The target is a MarR family transcriptional regulator from Pseudonocardiaceae.

Target sequence: MTASTLSHRDVEFLKAVADGRVELTASSEPHVYVDGLSCCDQFGARLLIHAGLVRRVPGNGSRIPAKLTDAGRDAIR

Starting antibody Fv, with VH and VL each numbered sequentially: VH: EVQLVESGGGLVQPGGSLRLSCAASGFTVSLFFIHWVRQAPGKGLEWVGWIYLRQGKTDYADSVKGRFTISADTSKNTAYLQMNSLRAEDTAVYYCARQAEDILYWGQGTLVTVSS VL: DIQMTQSPSSLSASVGDRVTITCRASQDIYDALAWYQQKPGKAPKLLIYSADTLESGVPSRFSGSGSGTDFTLTISSLQPEDFATYYCQQGESTRLTFGQGTKVEIK

The two are predicted to dock like this:
């Protein structure tokens, strides 16, 4: 059995996604915004996105709302 | 370049055990979901289970739960599938795959044959 | 678990034909749908991800469409190398599920 290595910052980011406070640009390496401001830990946020915990809500625009996947919801439970 | 190489397949009798290895390169195995997916001869794809070390969790298909265990060794960048109490219906090519968002990057597979 | 129903199970077509394969999810998976091609003796190869995005190096005759529960893979002009089995896969749930496959045979 392996203990979780998700940091407090990682969990708070995921909670912000669940609250609808996160937006992503449409790039394959998206820029991440929290409450309309650039996220201070772009690398950590992108790692969670690439792992499959966070994805874009399908749609158009320069900044696209993010949502949690099932894995992302499980990570903050 | 992401690569996964499965090994450890072979012939085993019913009730036996076998451990498969999935050696990863081009990415760090502890940062992503690693899945095992199998394909019986002439059949479709069946998900077996996953490990995600960042949550310290695994999950398994009902058909293998209690018999199969997924683990990983981060120092070797390798995931494992321990298969116990093997049955004829477990005969398949076993693939490991790294999940990236909603897609999988597959290894080439290793054949497991469970036969008397 | 999310069930993926793929149709047809097999088809025969001629070189140059337009081929359409459908996949239906038992619940909303948004655009979390991938299409794979598998040739005998080889691992599945990614063609399309996020429902409609073509993987690098995949010929432009392949396209994907759909969202929600209904998805389509289209081959606009079938080529001899497209003889293969095609699978859809949902990626919304970590408990991955695949369509049963569509075997495309050349007449």
């Amino acid at each position: 059995m392996t203990a979780s290595t998700l940091s407090h910052r990682d969990v708070e980011f995921l909670k912000a996604v669940a609250d609808g406070r996160v937006e992503l640009t449409a790039s394959s390496e998206p820029h991440v915004y929290v409450d309309g401001l650039s996220c201070c830990d772009q690398f950590g946020a992108r790692l969670l996105i690439h792992a499959g915990l966070v994805r874009r809500v399908p749609g158009n625009g320069s900044r696209i709302p993010a949502k949690l996947t099932d894995a992302g919801r499980d990570a903050i439970r | 370049e992401v690569q996964l190489v499965e090994s450890g397949g072979g012939l085993v009798q019913p009730g036996g055990s076998l451990r498969l290895s999935c050696a990863a390169s081009g990415f760090t195995v502890s940062l992503f979901f690693i899945h095992w997916v199998r394909q019986a001869p002439g059949k479709g794809l069946e998900w077996v289970g996953w490990i995600y070390l960042r949550q310290g969790k695994t999950d398994y298909a009902d058909s293998v739960k209690g018999r199969f265990t997924i683990s990983a060794d981060t120092s070797k960048n390798t995931a494992y599938l321990q298969m116990n109490s093997l049955r004829a219906e477990d005969t398949a090519v076993y693939y490991c795959a790294r999940q990236a968002e909603d897609i999988l990057y597959w290894g080439q597979g290793t054949l497991v044959t469970v036969s008397s | 678990d999310i069930q993926m129903t793929q149709s047809p199970s097999s088809l025969s077509a001629s070189v140059g034909d337009r081929v359409t394969i459908t996949c239906r999810a038992s619940q909303d998976i948004y655009d979390a749908l991938a299409w794979y091609q598998q040739k005998p003796g080889k691992a599945p190869k990614l063609l399309i991800y996020s429902a409609d995005t073509l993987e690098s190096g995949v010929p432009s005759r392949f396209s994907g469409s759909g969202s929600g529960t209904d998805f389509t893979l289209t081959i606009s002009s079938l080529q001899p190398e497209d003889f293969a089995t095609y699978y859809c896969q949902q990626g919304e749930s970590t408990r991955l599920t695949f369509g049963q496959g569509t075997k495309v045979e050349i007449k």

All structures and effects on binding here are computed predictions, not measurements.

Q: VH R54, in CDR-H2, forms a salt bridge with target D10, rests against L6 and makes backbone hydrogen bonds with S4 and T5. What is your verdict on R54Y: a help, a hindrance, or neither?

A: A large predicted hindrance, so the starting design stays. The variant cannot be placed reliably on the target. Losing the positive charge beside target D10 may be part of the cost.

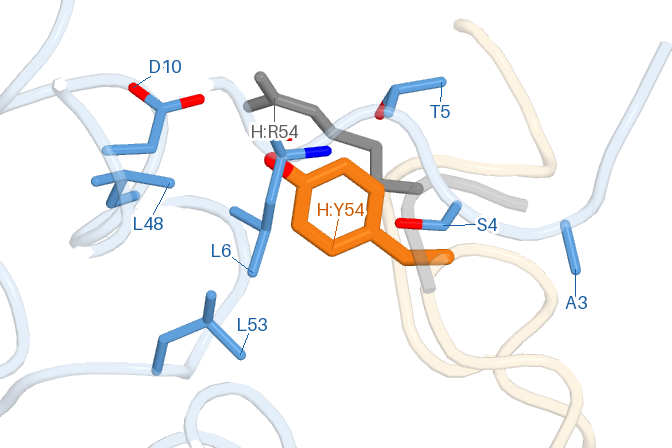
VH R54Y near target T5, L6 and D10, with the old side chain gray, the new one orange and target residues blue. Only one of the repeated predictions is pictured each time, with dashes for its possible hydrogen bonds; only those that persist from model to model count as bonds in the text.

Q: VH Q55, in CDR-H2, hydrogen-bonds to target D74 and touches A75. Is binding better after Q55M, or not?

A: Far better, by prediction, and this becomes the best design so far. Methionine gives up the hydrogen bond and lies against both helix residues. Elsewhere, VH F33 gains contact with target L53, while VL D31 loses its salt bridge to target R55. This patch of helix seems to reward a flexible nonpolar side chain more than a polar link.

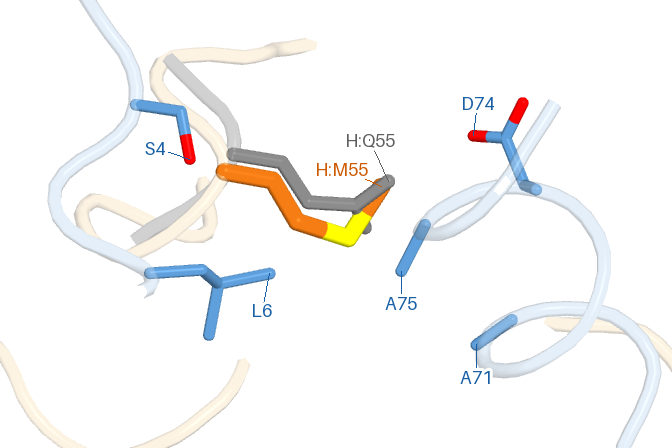
VH Q55M with target A71, D74 and A75.

Q: With M55 in place, VH R54 keeps its contacts, including the salt bridge to target D10, and also has a backbone hydrogen bond with L6. Plainly, does R54K help or harm binding?

A: It harms predicted binding greatly, so arginine stays. Lysine makes the same contacts, which leaves the drop unexplained. Arginine's broad, flat guanidinium group may fit here in a way that charge alone cannot reproduce.

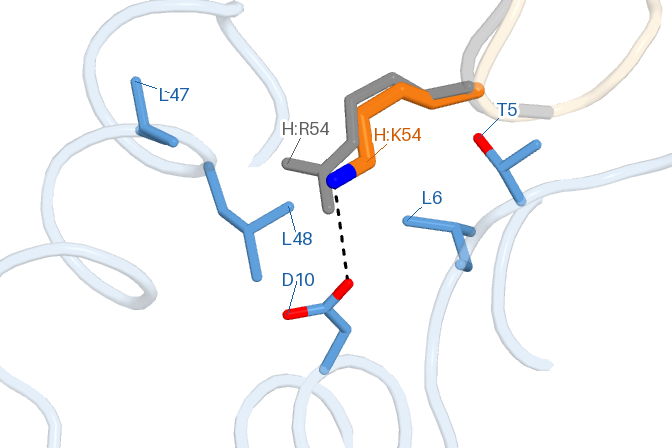
VH R54K with target T5, L6 and D10.

Q: VL Y30, in CDR-L1, leans against target K67. Is the Y30E design worth pursuing?

A: Yes, it is predicted to bind better and becomes the best design so far. Glutamate forms salt bridges with target R55 and K67. VL D31 regains its bridge to R55, though VL E92 loses its own to K67. An acid probably complements these basic strand residues better than a neutral ring does.

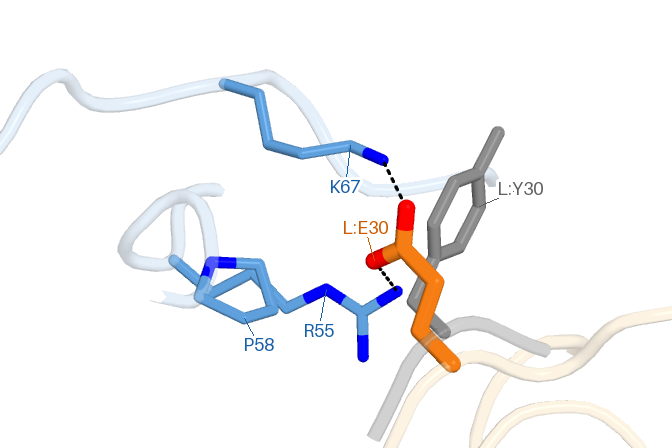
VL Y30E with target R55, P58 and K67.

Q: VH L53, in CDR-H2, only grazes target A3 and T5. Does L53S tend to improve or spoil binding?

A: It spoils modelled binding, so leucine stays. Serine grazes the same residues, and VH L31 picks up contact with target L47. Neither accounts for the loss; perhaps leucine's bulk helps shape the loop that presents VH R54.

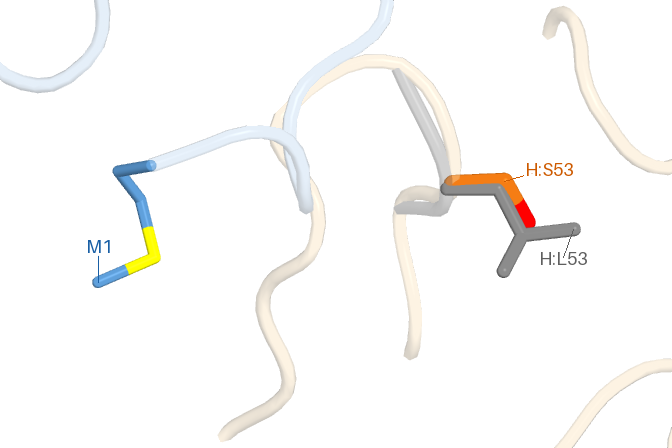
VH L53S with target M1.

Q: VH L53D puts an acid in place of that leucine, at the fringe of target A3 and T5. What is your call: keep, cut, or indifferent?

A: Cut; predicted binding worsens. Aspartate skims target T2 and A3, while VH L31 and M55 gain contacts with target L47 and L6, respectively. However, VH R54 loses its backbone bond with target L6, and VH K57 loses its salt bridge to target D74. The mutation may unsettle the rest of CDR-H2.

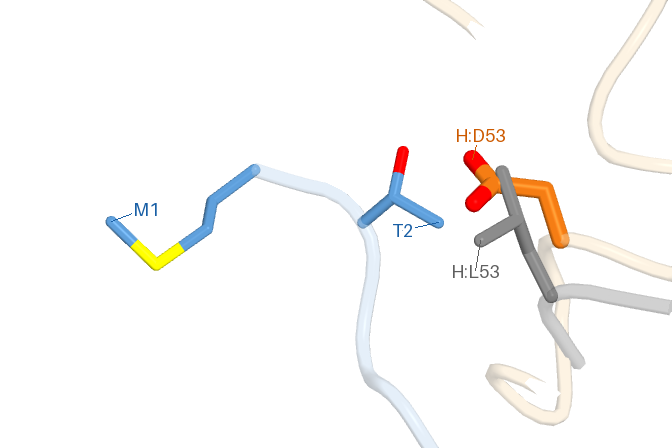
VH L53D with target M1 and T2.

Q: VL S93, in CDR-L3, scarcely reaches target D70. Is S93R a help, a hindrance, or neither?

A: Neither, really, in the prediction, so it is not carried forward. Arginine forms a salt bridge with target D70, and VH L31 gains contact with target L47. The cost of ordering a long side chain and stripping water from the charges may cancel the attraction.

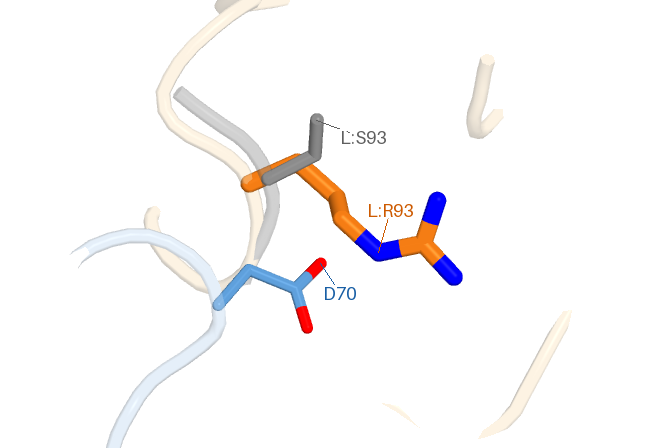
VL S93R with target D70.

Q: VH L53F puts a ring where leucine brushes target A3 and T5. Is binding better afterward, or not?

A: Not better; it is computed to be about the same, and leucine stays. Phenylalanine settles against target M1, while VH L31 and E101 add contacts with target L47 and I49, respectively. A bulky nonpolar residue may simply preserve whatever support leucine provides.

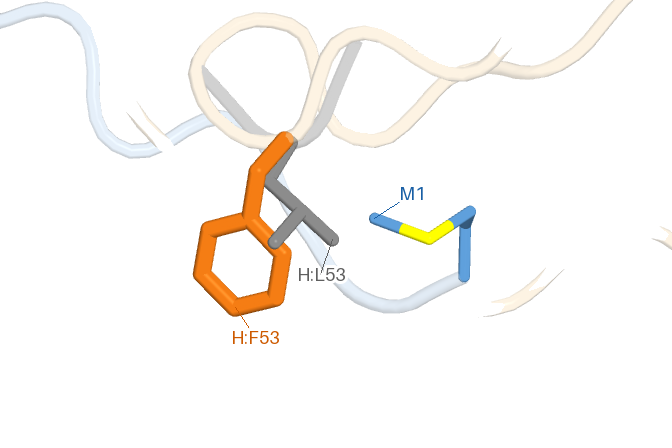
VH L53F with target M1.

Q: VL T94, in CDR-L3, sits against target A71. Tell me plainly, does T94V help or harm?

A: It harms predicted binding and is dropped. Valine also sits against A71, so the contacts offer no explanation. Because the mutation trades a hydroxyl for a methyl at similar size, polarity may matter to this loop or to the water around it.

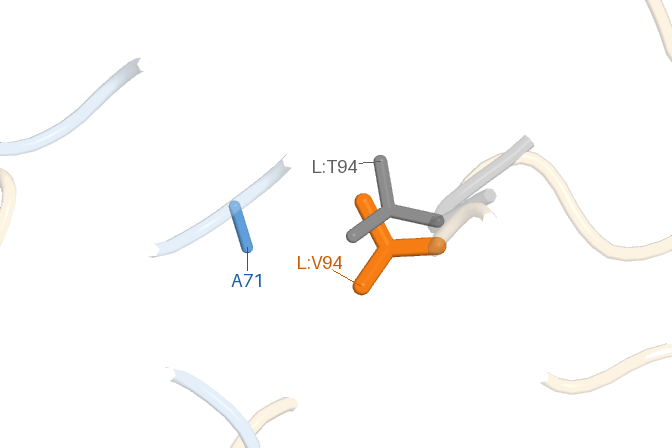
VL T94V with target A71.

Q: VH L53G removes the side chain of the leucine lying just within reach of target A3 and T5. Is this design worth pursuing?

A: No, it is expected to bind worse than the best design so far. Glycine retains the same faint contacts. Taken with serine, aspartate and phenylalanine, this suggests that nonpolar bulk here supports the binder's own loop.

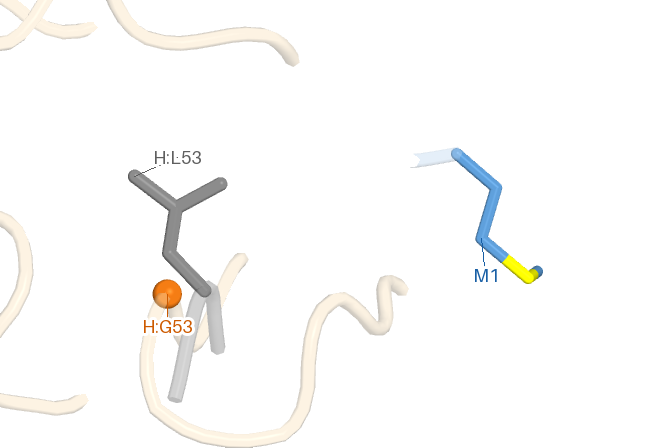
VH L53G with target M1.

Q: VH Y52, in CDR-H2, nestles against target A51 and L53. Could you tell me whether Y52D improves or spoils binding?

A: It spoils predicted binding severely, so tyrosine stays. No dependable bound arrangement emerges. A short, charged side chain is probably a poor cover for these nonpolar target residues.

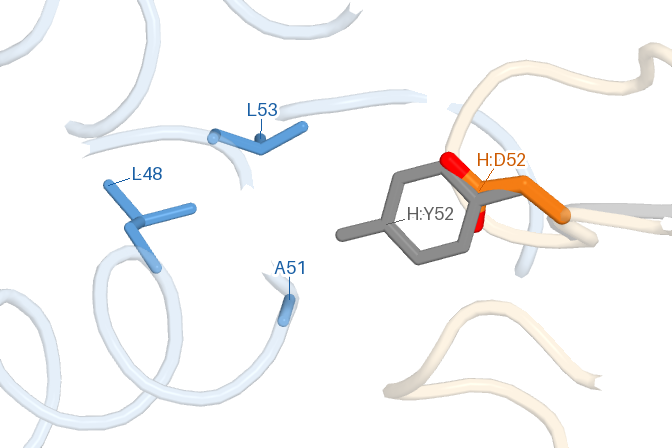
VH Y52D with target L48, A51 and L53.

Q: VH R54K comes up again, now alongside VL E30, with arginine still engaging target S4, T5, L6 and D10. Keep, cut, or indifferent?

A: Cut; modelled binding again worsens sharply. Lysine preserves the contacts and even adds a hydrogen bond from its backbone to target T5. As before, the contacts do not explain the loss, which suggests that arginine's particular geometry matters.

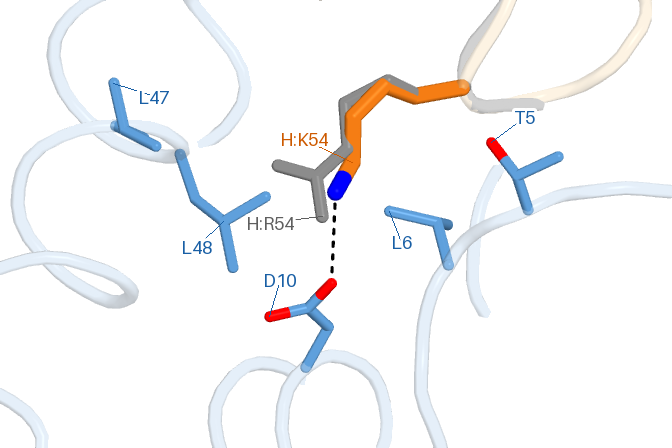
VH R54K beside target T5, L6 and D10.

Q: VH R54E reverses the charge of the residue that pairs with target D10 and holds the S4 to L6 loop. Your verdict: a help, a hindrance, or neither?

A: A major hindrance, as computed, and the mutation is discarded. The binder's placement becomes too uncertain to read contacts from. Glutamate would be expected to repel target D10 where arginine attracts it.

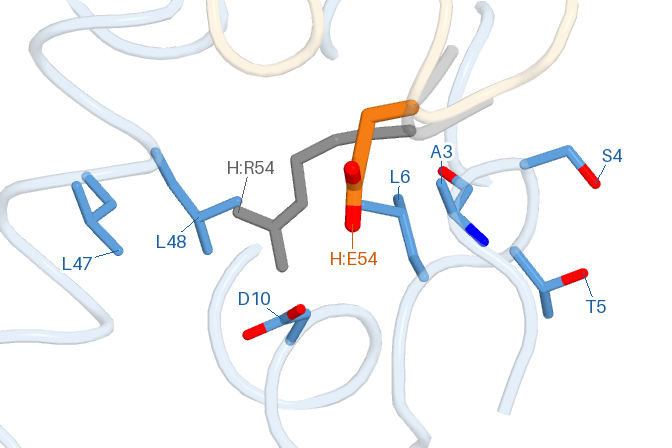
VH R54E with target S4, T5, L6 and D10.

Q: VH A100, in CDR-H3, makes only glancing contact with target H50. Is binding better after A100Y, or not?

A: Better, yes, in the prediction, and it joins VH Q55M and VL Y30E in the best design so far. Tyrosine both lies against target H50 and hydrogen-bonds to it. The larger side chain likely fills space beside this helix that alanine cannot reach, while offering a polar partner.

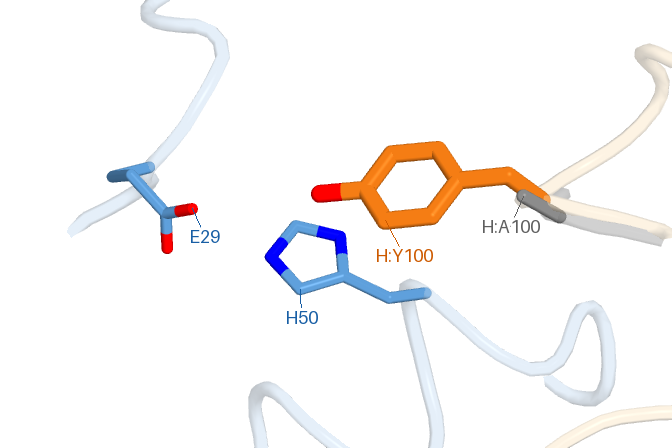
VH A100Y with target E29 and H50.

Q: VH R54F puts a nonpolar ring in place of the arginine that meets target S4, T5, L6 and D10. Does it help or harm?

A: It does great harm to predicted binding, so arginine remains. The modelled complex is too uncertain to interpret. Like tyrosine, phenylalanine offers flatness and bulk without charge, and this position appears to need arginine's shape and charge together.

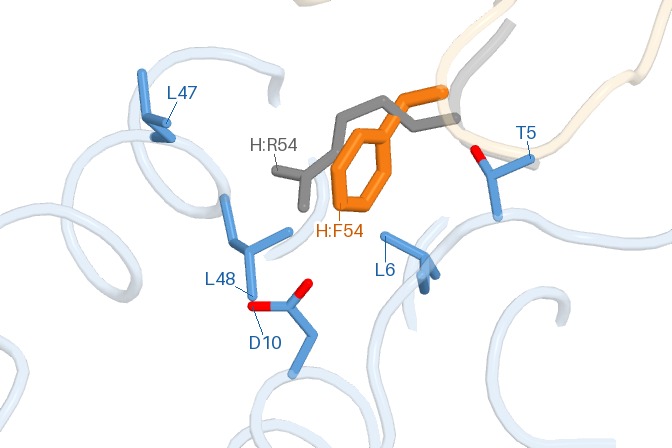
VH R54F, laid onto the earlier design's pose, with target T5, L6 and D10.

Q: VL S93 still has only marginal contact with target D70. Is the S93N design worth pursuing?

A: Not for binding, which is predicted to stay about level, so serine is kept. Asparagine hydrogen-bonds to target D70. As with arginine here, the new polar contact may merely replace equally good ones with water.

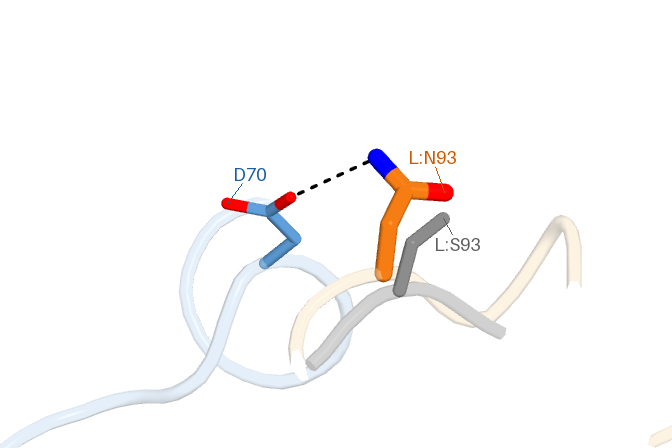
VL S93N with target D70.

Q: VH Y52M puts a flexible chain where the ring covers target A51 and L53. Does it tend to improve or spoil binding?

A: It seems to do neither in the prediction, and tyrosine stays. Methionine only brushes target A51, but VH F32 and F33 gain contacts with target A51 and L53, respectively. VH K57 adds a hydrogen bond to the backbone of target D74, while VL E30 loses touch with target P58. Neighbouring rings may compensate for the tyrosine, provided its replacement is nonpolar.

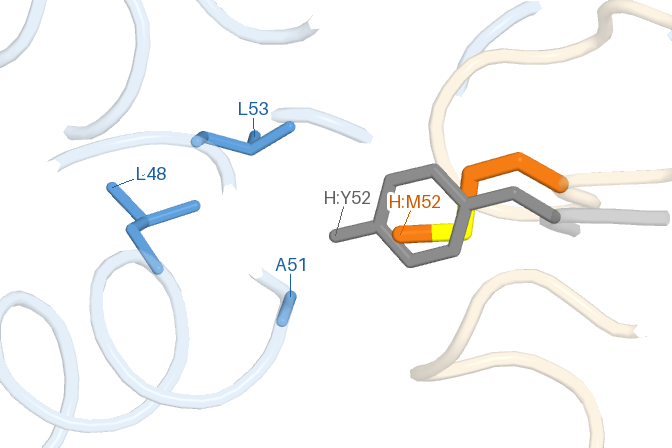
VH Y52M with target L48, A51 and L53.

The best design overall carries VH Q55M/A100Y and VL Y30E. It is predicted to bind far better than the start, with a confidently modelled interface.

Final sequence: VH: EVQLVESGGGLVQPGGSLRLSCAASGFTVSLFFIHWVRQAPGKGLEWVGWIYLRMGKTDYADSVKGRFTISADTSKNTAYLQMNSLRAEDTAVYYCARQYEDILYWGQGTLVTVSS VL: DIQMTQSPSSLSASVGDRVTITCRASQDIEDALAWYQQKPGKAPKLLIYSADTLESGVPSRFSGSGSGTDFTLTISSLQPEDFATYYCQQGESTRLTFGQGTKVEIK

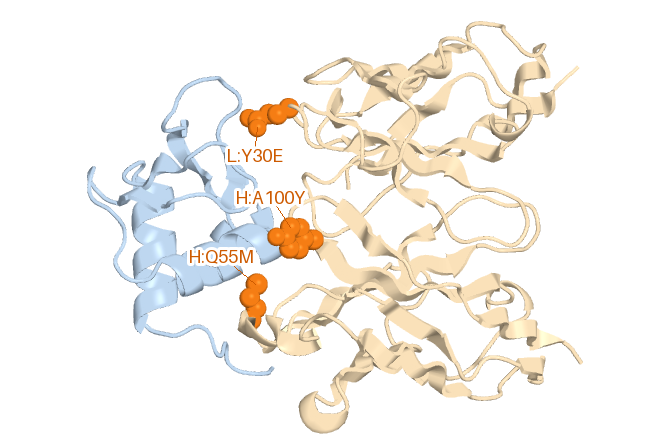
The final complex, with the target pale blue, the binder pale orange and side chains that differ from the start as orange spheres.

Against this target, the predictions strongly favor arginine at VH 54, pairing with target D10 while its backbone holds the S4 to L6 loop. Around it, they favor methionine at VH 55 against target D74 and A75, tyrosine or methionine at VH 52 by target A51, and leucine or phenylalanine at VH 53. In the final model, VH K57 also pairs with target D74, and VH L31 and F33 cover target L47 and A71, though these positions are untested.

Target H50 is better served by tyrosine than by alanine at VH 100, alongside VH F32 and E101. The basic patch of target R55 and K67 favors glutamate at VL 30, with VL D31 and E92 also bridging to R55.

The predictions argue against replacing VH R54, even with lysine, and against aspartate at VH 52, small or acidic residues at VH 53, and valine in place of VL T94. New polar links from VL 93 to target D70 bring no predicted gain, so an added contact alone is not a reason to keep a mutation.